Side-chain preferences of a minibinder against a bacterial HAD family hydrolase

The target was a bacterial hydrolase of the haloacid dehalogenase (HAD) family, possibly a single domain of the full protein. Its site combined a patch of aromatic and aliphatic side chains with loops rich in aspartate.

Target sequence: MNIFFDVDQTLVHIDQHTNALRPGAREAMQRLKAAGHRVYVWSAAGLAHVERVVHLHGLSEWVDGMFDKDPRVEPRPDFIIDDDWFLVEKYGGHCVRQYRSVDPEDRELEAALQRLAELGHL

Starting minibinder, 94 residues: NEKTTVEYLGVKVEIIFDDDYELSIDDEDNAEISKNGNTTKFLAPGFTKKERQEIKDLVQKIKEAKDEEVEDLILKLYMTTKKFIKQKILALLQ

Folding the sequences together gives this model.
Amino acid sequence: MNIFFDVDQTLVHIDQHTNALRPGAREAMQRLKAAGHRVYVWSAAGLAHVERVVHLHGLSEWVDGMFDKDPRVEPRPDFIIDDDWFLVEKYGGHCVRQYRSVDPEDRELEAALQRLAELGHL
Amino acid sequence: NEKTTVEYLGVKVEIIFDDDYELSIDDEDNAEISKNGNTTKFLAPGFTKKERQEIKDLVQKIKEAKDEEVEDLILKLYMTTKKFIKQKILALLQ
């Protein structure tokens, strides 16, 4: 499947002073790749922002493509992981709680992968 | 009327959509920004004239669209509006 991750408040907490990767983000991408999925990252903040975050956190090895958010994106999303419930309803996927501060106990990305496992995709 | 909130760099901006696919962005300097649970209005202009025109063009395309095109155009309007808001927040904080 083509699995799309949002950036802000999904993969990272970011403000004027902080760009912190959400717990389990790297491991989630690794598991999805190992299961034979394609992993993509997209953002309304634009392609340069996606590239910056992916590079900053050393995620490039597990990312098959990076995009500005656009409904005409190719490949089309099969499953999105996003804090925007309107987009999750439109594309199908798993809506995560917004990652609003650095929280080492956050398990929302594990829950997204658990959802994929329940659907038979892991 | 639908509302959506864009949150970026600790700043929140609320957008109101009309039920007839008209985007009601206040053309006067009445945008609200929330940061860390606090809401602050700012008096800078909202969208630029060019940005407003692009949004108006998308709304017009939605009104004229064939049924099979409408959903993608609505998604484009939604994503474009969020993009412009995030760009405004970034520019304001720099």
């Amino acid at each position: 499947m083509n699995i799309f991750f949002d950036v802000d408040q999904t993969l990272v907490h970011i403000d004027q002073h902080t760009n912190a990767l959400r717990p389990g983000a790297r491991e989630a991408m690794q598991r999805l790749k190992a299961a034979g999925h394609r992993v993509y990252v997209w953002s309304a903040a634009g392609l340069a922002h996606v590239e910056r975050v992916v590079h900053l956190h050393g995620l490039s090895e597990w990312v098959d493509g990076m995009f500005d958010k656009d409904p005409r994106v190719e490949p089309r999303p099969d499953f999105i992981i996003d804090d925007d419930w309107f987009l999750v309803e439109k594309y199908g996927g798993h809506c995560v709680r917004q990652y609003r501060s650095v929280d080492p106990e956050d398990r929302e990305l594990e829950a997204a992968l658990q959802r994929l496992a329940e659907l038979g995709h892991l | 009327n639908e509302k959506t909130t864009v949150e970026y760099l600790g700043v929140k901006v609320e957008i109101i959509f009309d039920d007839d696919y008209e985007l009601s962005i206040d053309d006067e300097d009445n945008a609200e920004i929330s940061k860390n649970g606090n809401t602050t209005k700012f008096l800078a202009p909202g969208f630029t004239k060019k940005e407003r025109q692009e949004i108006k063009d998308l709304v017009q395309k939605i009104k004229e669209a064939k049924d099979e095109e409408v959903e993608d155009l609505i998604l484009k309007l939604y994503m474009t509006t969020k993009k412009f808001i995030k760009q405004k927040i970034l520019a304001l904080l720099q």

Every structure here was predicted and every binding outcome was inferred from those predictions, with nothing measured.

In the starting model, the binder's second helix laid Leu75, Tyr78 and Met79 against a patch that included target Trp42, Pro71, Phe86, Leu87 and Tyr91. Binder Lys76, Lys82, Lys83 and Lys86 paired with target Asp70, Asp84, Asp68 and Asp8, respectively. Each round began from the best design so far and was compared with it.

1. When it came to Glu7 to Thr and Tyr78 to His, predicted binding stayed about where it was. His78 kept the tyrosine's hydrogen bond to target Asp84 and its packing against target Phe86 and Leu87, suggesting that another polar ring could do the same job. Thr7 lost a backbone hydrogen bond to target Gln9 and a salt bridge to target Arg100, and binder Lys83 lost its bridge to target Asp68. Neither substitution was kept.

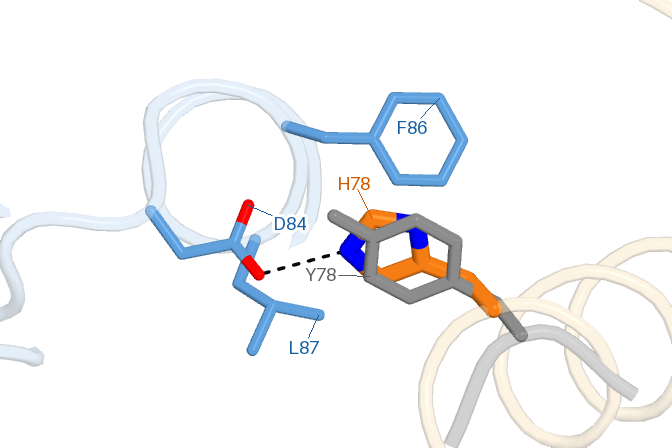
Tyr78 to His beside target Asp84, Phe86 and Leu87, with the old side chain gray, the new one orange and target residues blue. The close-ups each come from a single predicted structure, whose polar contacts are dashed; the text counts only contacts that most of the models share.

2. With Glu7 to Asn and Tyr78 to Lys present, the binder's predicted hold loosened. The complex could not be modelled reliably, leaving no new contacts to read. Since Glu7 had just been replaced without evident cost, the likelier cause was putting a flexible, charged chain where a ring had met target Phe86 and Leu87, although Asn7 may have contributed. Both were dropped.

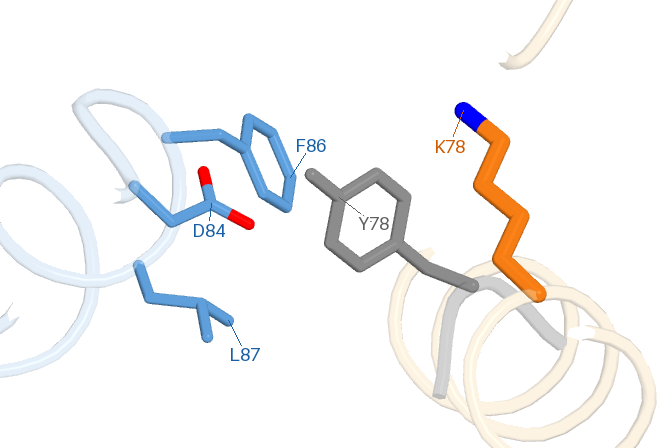
Tyr78 to Lys, shown with target Asp84, Phe86 and Leu87.

3. For Lys76 to Arg and Leu93 to His, computed binding was essentially unchanged relative to the best design so far. Arg76 still lay against target Pro71, but gave up the salt bridge to target Asp70 and pressed against the similarly charged target Arg72. His93 lost the leucine's glancing contact with target Gln16, while binder Met79 gained packing with target Leu87. The pair was not carried forward.

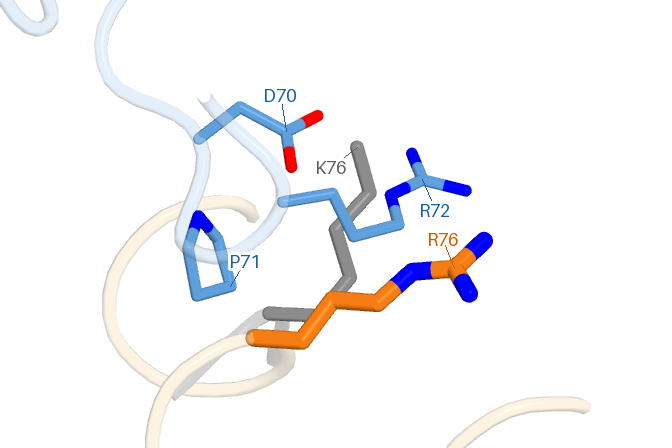
Lys76 to Arg, shown with target Asp70, Pro71 and Arg72.

4. As for Lys12 to Thr, modelled binding stayed about level. Threonine removed a positive charge near target Arg100 and made no lasting contact of its own. Elsewhere, binder Glu2 came near target Glu89, so one repulsion may have replaced another, or neither mattered much. The starting design remained in place.

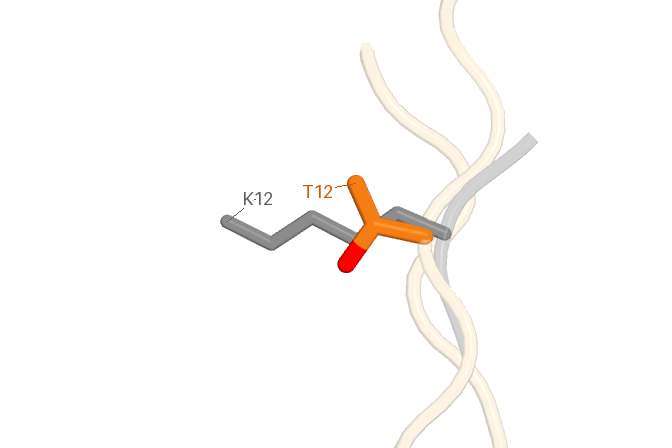
Lys12 to Thr, with the old binder overlaid on the new pose and no target residue near enough to draw.

5. Once Asp72 to Glu and Met79 to Phe were present, the predicted hold tightened. Asp72 had only grazed the target, whereas the longer glutamate packed against target Pro71 and Arg72 and formed a salt bridge with that arginine. Phe79 kept the methionine's contacts with target Trp42, Lys69, Asp70, Pro71 and Tyr91 and also reached Leu87. Better charge pairing and a more completely filled hydrophobic patch were both plausible reasons, and this round could not separate them. Both substitutions were carried forward.

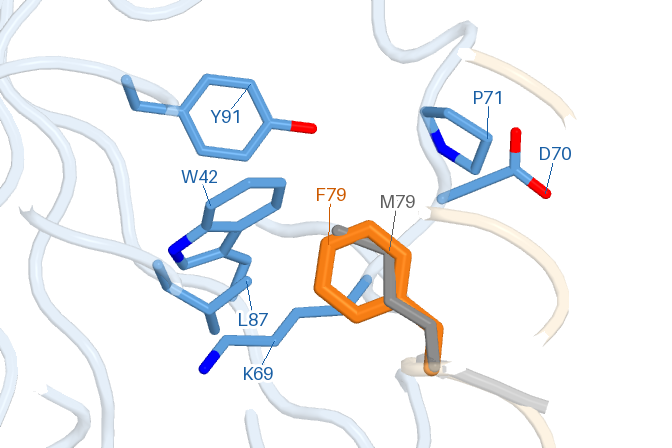
Met79 to Phe among target Trp42, Lys69, Asp70, Pro71, Leu87 and Tyr91.

6. For Phe79 to Trp, predicted binding deteriorated sharply. The phenylalanine had been surrounded by target side chains, but with tryptophan no dependable binding arrangement emerged. A space that accepted methionine and phenylalanine was probably too small, or unsuitably shaped, for the larger fused ring. Phe79 stayed.

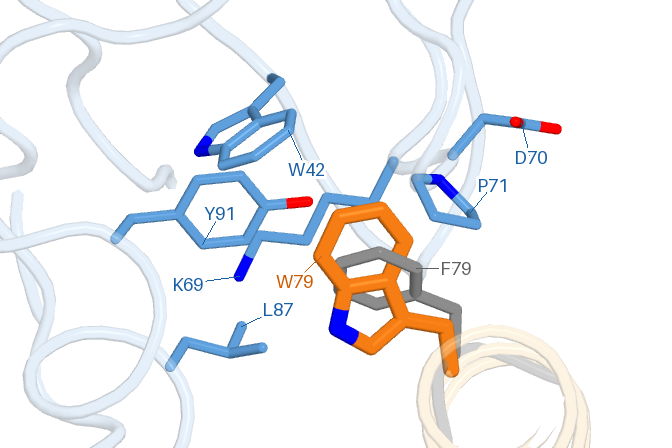
Phe79 to Trp among target Trp42, Lys69, Asp70, Pro71, Leu87 and Tyr91.

7. When it came to Gln53 to Lys and Gln60 to Glu, computed binding stayed much the same. Both positions lay on the binder's first helix and had no persistent contact with the target before or after, so the new charges had no obvious partners there. Neither was kept.

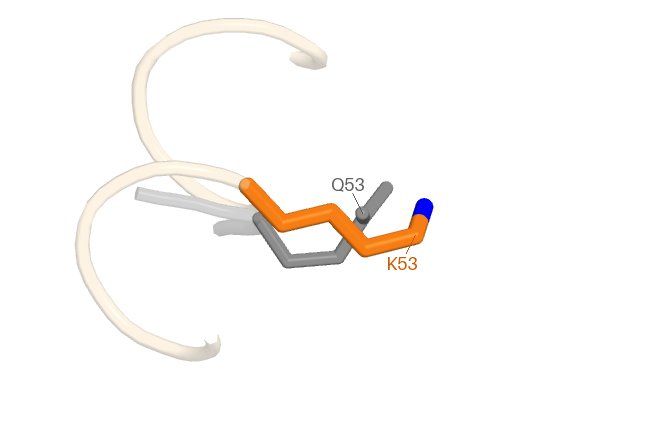
Gln53 to Lys, with no target residue close enough to show.

8. With Lys76 to Asn and Lys86 to Arg in place, the modelled hold loosened. The short, neutral Asn76 lost the salt bridge to target Asp70 and only brushed Pro71. Arg86 still packed against target Ala44 and Ala45 but, despite its charge, no longer bridged to target Asp8. Binder Glu72 also lost its packing, while binder Lys82 and Leu90 gained some against those alanines. Losing the Asp70 bridge had been tolerated in round 3, which hinted at position 86 or the combined losses as the cause. Both lysines were retained.

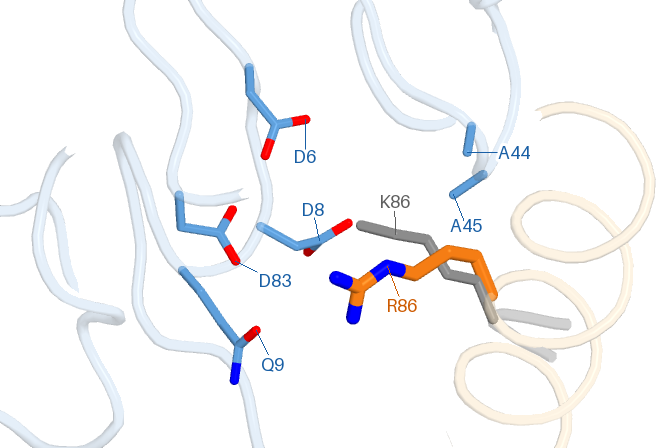
Lys86 to Arg, shown with target Asp6, Asp8, Gln9, Ala44, Ala45 and Asp83.

9. For Leu75 to Trp and Phe79 to Gln, expected binding fell far below that of the best design so far. Leu75 had rested on target Pro71, a helical turn from binder Phe79, and the variant could not be placed on the target with confidence. Tryptophan may have crowded the interface, and glutamine would have put a polar amide in a largely hydrophobic spot. Either could have been responsible, and both were discarded.

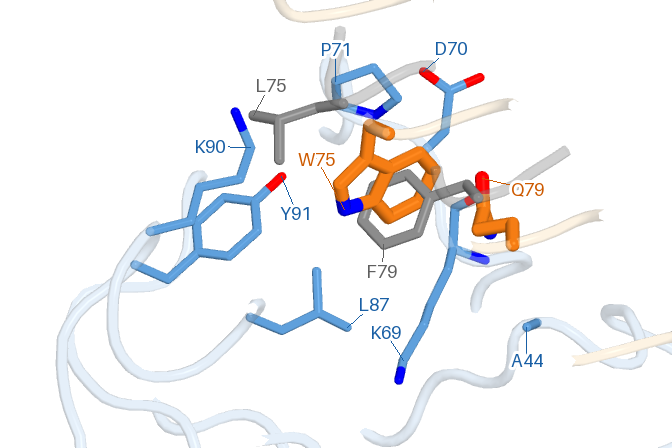
Leu75 to Trp and Phe79 to Gln, with target residues including Pro71, Leu87, Lys90 and Tyr91.

10. As for Tyr8 to Arg, predicted binding got better. By this stage Tyr8, on the binder's first strand, had no stable target contact, and arginine made none either. The binder shifted, gaining a hydrogen bond from its Glu28 to target Gln9, while its Phe17 left target Phe86 and its Glu71 lost a salt bridge to target Lys90. These contacts did not clearly explain the gain. Arg8 was carried forward.

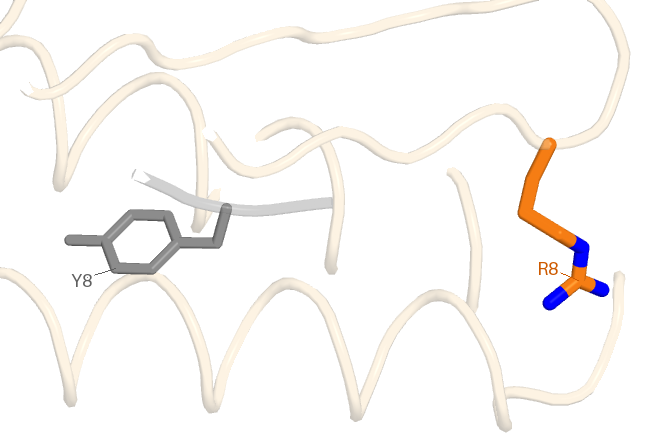
Tyr8 to Arg, with the old binder overlaid on the new pose and no target residue near enough to draw.

11. With Leu92 to Lys present, the predicted hold remained about the same. Neither side chain engaged the target from this position near the end of the second helix. The hydrogen bond between binder Glu28 and target Gln9 disappeared, which suggested that it contributed little. Leu92 stayed.

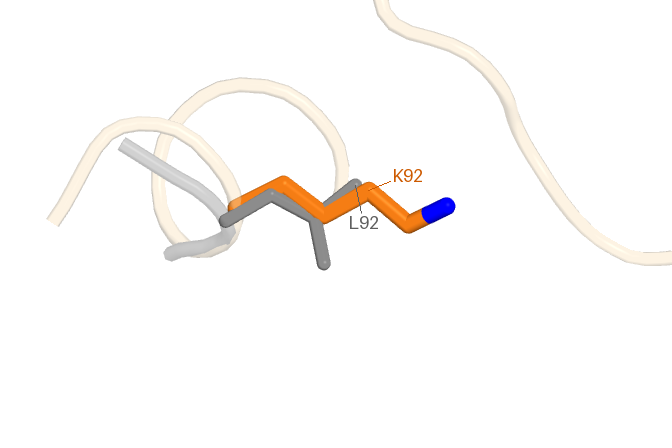
Leu92 to Lys, with no target residue close enough to show.

12. For Asp29 to Tyr and Glu72 to Thr, computed binding persisted largely unchanged. In a binder loop, Tyr29 removed a negative charge near target Asp83 and packed against target Asp8 and Gln9. Thr72 kept the packing with target Pro71 and Arg72 but lost the salt bridge, and binder Glu28 again lost its hydrogen bond. A gain and a loss may have cancelled, or both may have been small. Neither substitution was adopted.

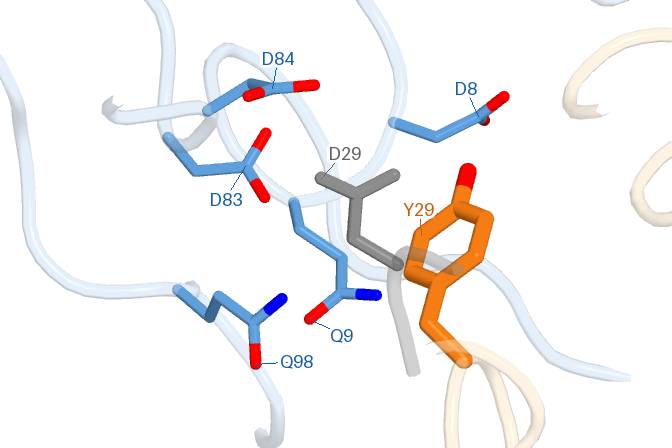
Asp29 to Tyr, shown with target Asp8, Gln9, Asp83, Asp84 and Gln98.

13. When it came to Lys35 to Tyr, modelled binding stayed roughly where it was. This loop lysine had bridged to target Asp84 and leaned on target Phe86, and tyrosine did neither. Binder Tyr78 and Lys82 also served that part of the site, perhaps making the lysine redundant. The substitution was not kept.

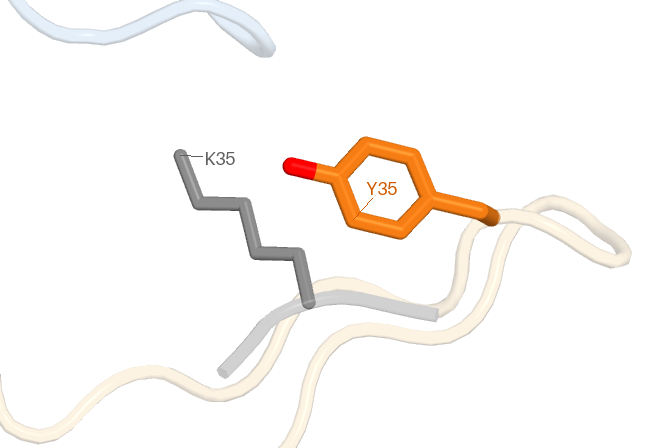
Lys35 to Tyr, with the old binder overlaid on the new pose and no target residue near enough to draw.

14. Once Lys86 to Gly and Leu90 to Glu were present, the predicted hold loosened greatly. Gly86 lost the salt bridge to target Asp8 and nearly all contact with target Ala44 and Ala45. Glu90 kept the leucine's packing against target His49, adding a hydrogen bond to it and a salt bridge to target Arg52. The binder shifted, picking up contacts with target Gln16, Trp85 and Phe86 while its Glu72 lost packing. Removing the lysine and putting flexible glycine in a helix was a plausible cause, though it was not tested alone. Both were dropped.

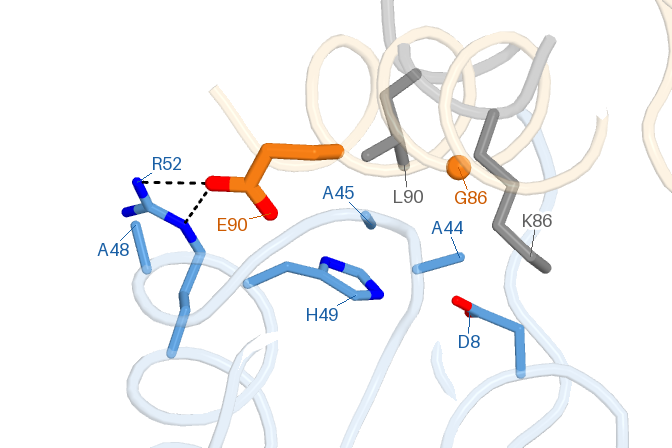
Lys86 to Gly and Leu90 to Glu, with target Asp8, Ala44, Ala45, Ala48, His49 and Arg52.

15. For Asn38 to Arg and Thr40 to Ile, predicted binding improved on the best design so far. Thr40, on the binder's fourth strand, had only skimmed target Phe86, whereas isoleucine packed against it, as suits a nonpolar side chain beside an aromatic ring. Arg38 lost the asparagine's faint contact with target Glu89. Binder Glu71 regained its bridge to target Lys90, and binder Leu75 lost contact with target Tyr91. The Ile40 packing offered the simplest explanation, but neither substitution was isolated. Both were carried forward.

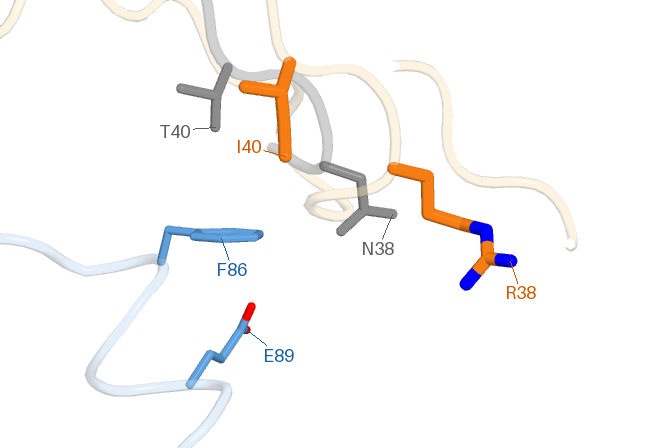
Asn38 to Arg and Thr40 to Ile, shown with target Phe86 and Glu89.

16. As for Tyr78 to Arg and Leu92 to Lys, computed binding got worse. Arg78 formed a salt bridge with target Asp84 and still touched Phe86, but lost the tyrosine's packing against target Asp84 and Leu87. Binder Ile74 and Leu75 gained packing, while binder Glu71 lost its bridge. Leu92 to Lys alone had been neutral in round 11, which pointed to position 78. As in round 2, a long positive side chain seemed a poor replacement for a ring. Neither was kept.

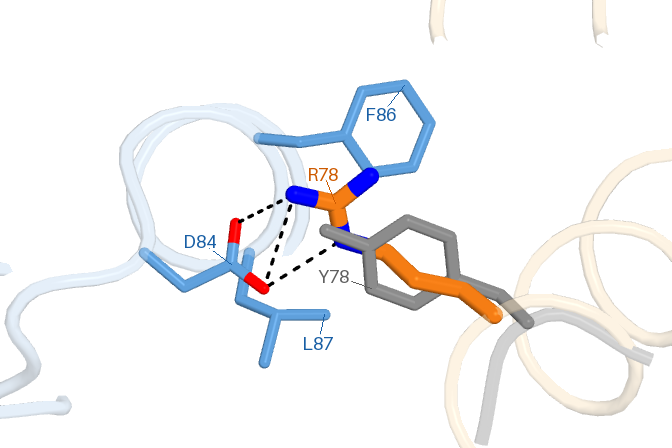
Tyr78 to Arg, shown with target Asp84, Phe86 and Leu87.

17. With Gln87 to Arg in place, the modelled hold was about as firm as before. The glutamine had hydrogen bonded from the second helix to the backbone of target Ala45, while arginine found no regular partner. That bond appeared dispensable, perhaps because water could replace it. Gln87 stayed.

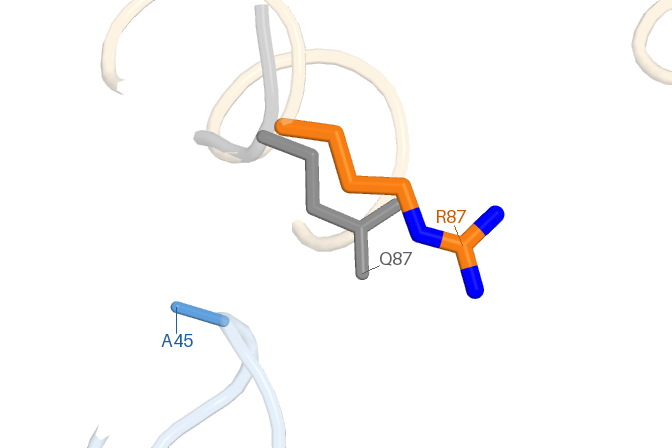
Gln87 to Arg beside target Ala45.

18. For Glu71 to Asp, predicted binding remained essentially unchanged. Aspartate kept the negative charge on the second helix but, being one methylene shorter, apparently could not reach target Lys90. That salt bridge had come and gone in earlier rounds, consistent with a minor role. Glu71 was retained.

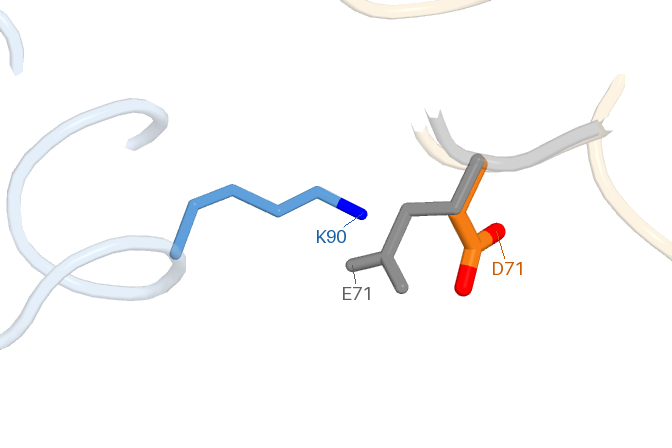
Glu71 to Asp beside target Lys90.

The best design overall came from round 15 and carried Tyr8 to Arg, Asn38 to Arg, Thr40 to Ile, Asp72 to Glu and Met79 to Phe. It was predicted to bind far better than the starting design, and its interface was modelled with confidence.

Final sequence: NEKTTVERLGVKVEIIFDDDYELSIDDEDNAEISKNGRTIKFLAPGFTKKERQEIKDLVQKIKEAKDEEVEELILKLYFTTKKFIKQKILALLQ

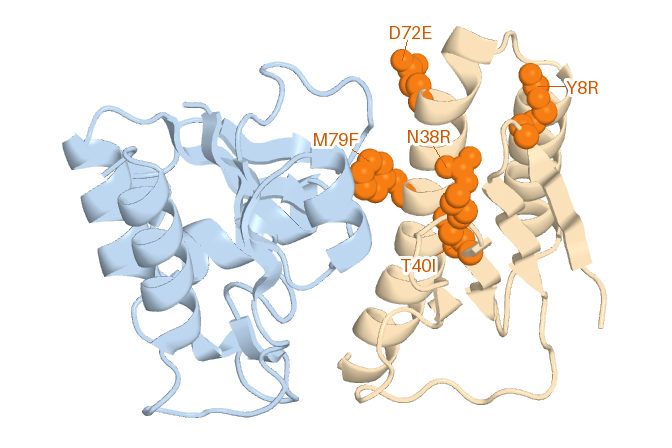
The whole final complex, with the target pale blue, the binder pale orange and side chains that differ from the start as orange spheres.

The predictions favored an interface carried by the binder's second helix. At its center, they favored phenylalanine at binder position 79, against target Trp42, Pro71, Leu87 and Tyr91, with binder Leu75 alongside. Binder position 78 suited a polar ring, tyrosine or histidine, able to hydrogen bond to target Asp84 while covering Phe86 and Leu87.

Around that center, the favored design paired binder Lys76, Lys82, Lys83 and Lys86 with the target's aspartates, and binder Glu72 with target Arg72. Binder Ile33 and Ile40 added nonpolar cover around target Trp85 and Phe86, and binder Arg8 helped for reasons the contacts left unclear. Polar contacts from binder positions 35, 71 and 87 could each be lost at little predicted cost.

The predictions argued against tryptophan at binder position 79 and long positive side chains at 78. Less certainly, because the substitutions came in pairs, they also argued against replacing Lys86, enlarging Leu75 or making position 79 polar. New salt bridges did not rescue predicted binding in the variants that gave up the binder's ring at 78 or its lysine at 86.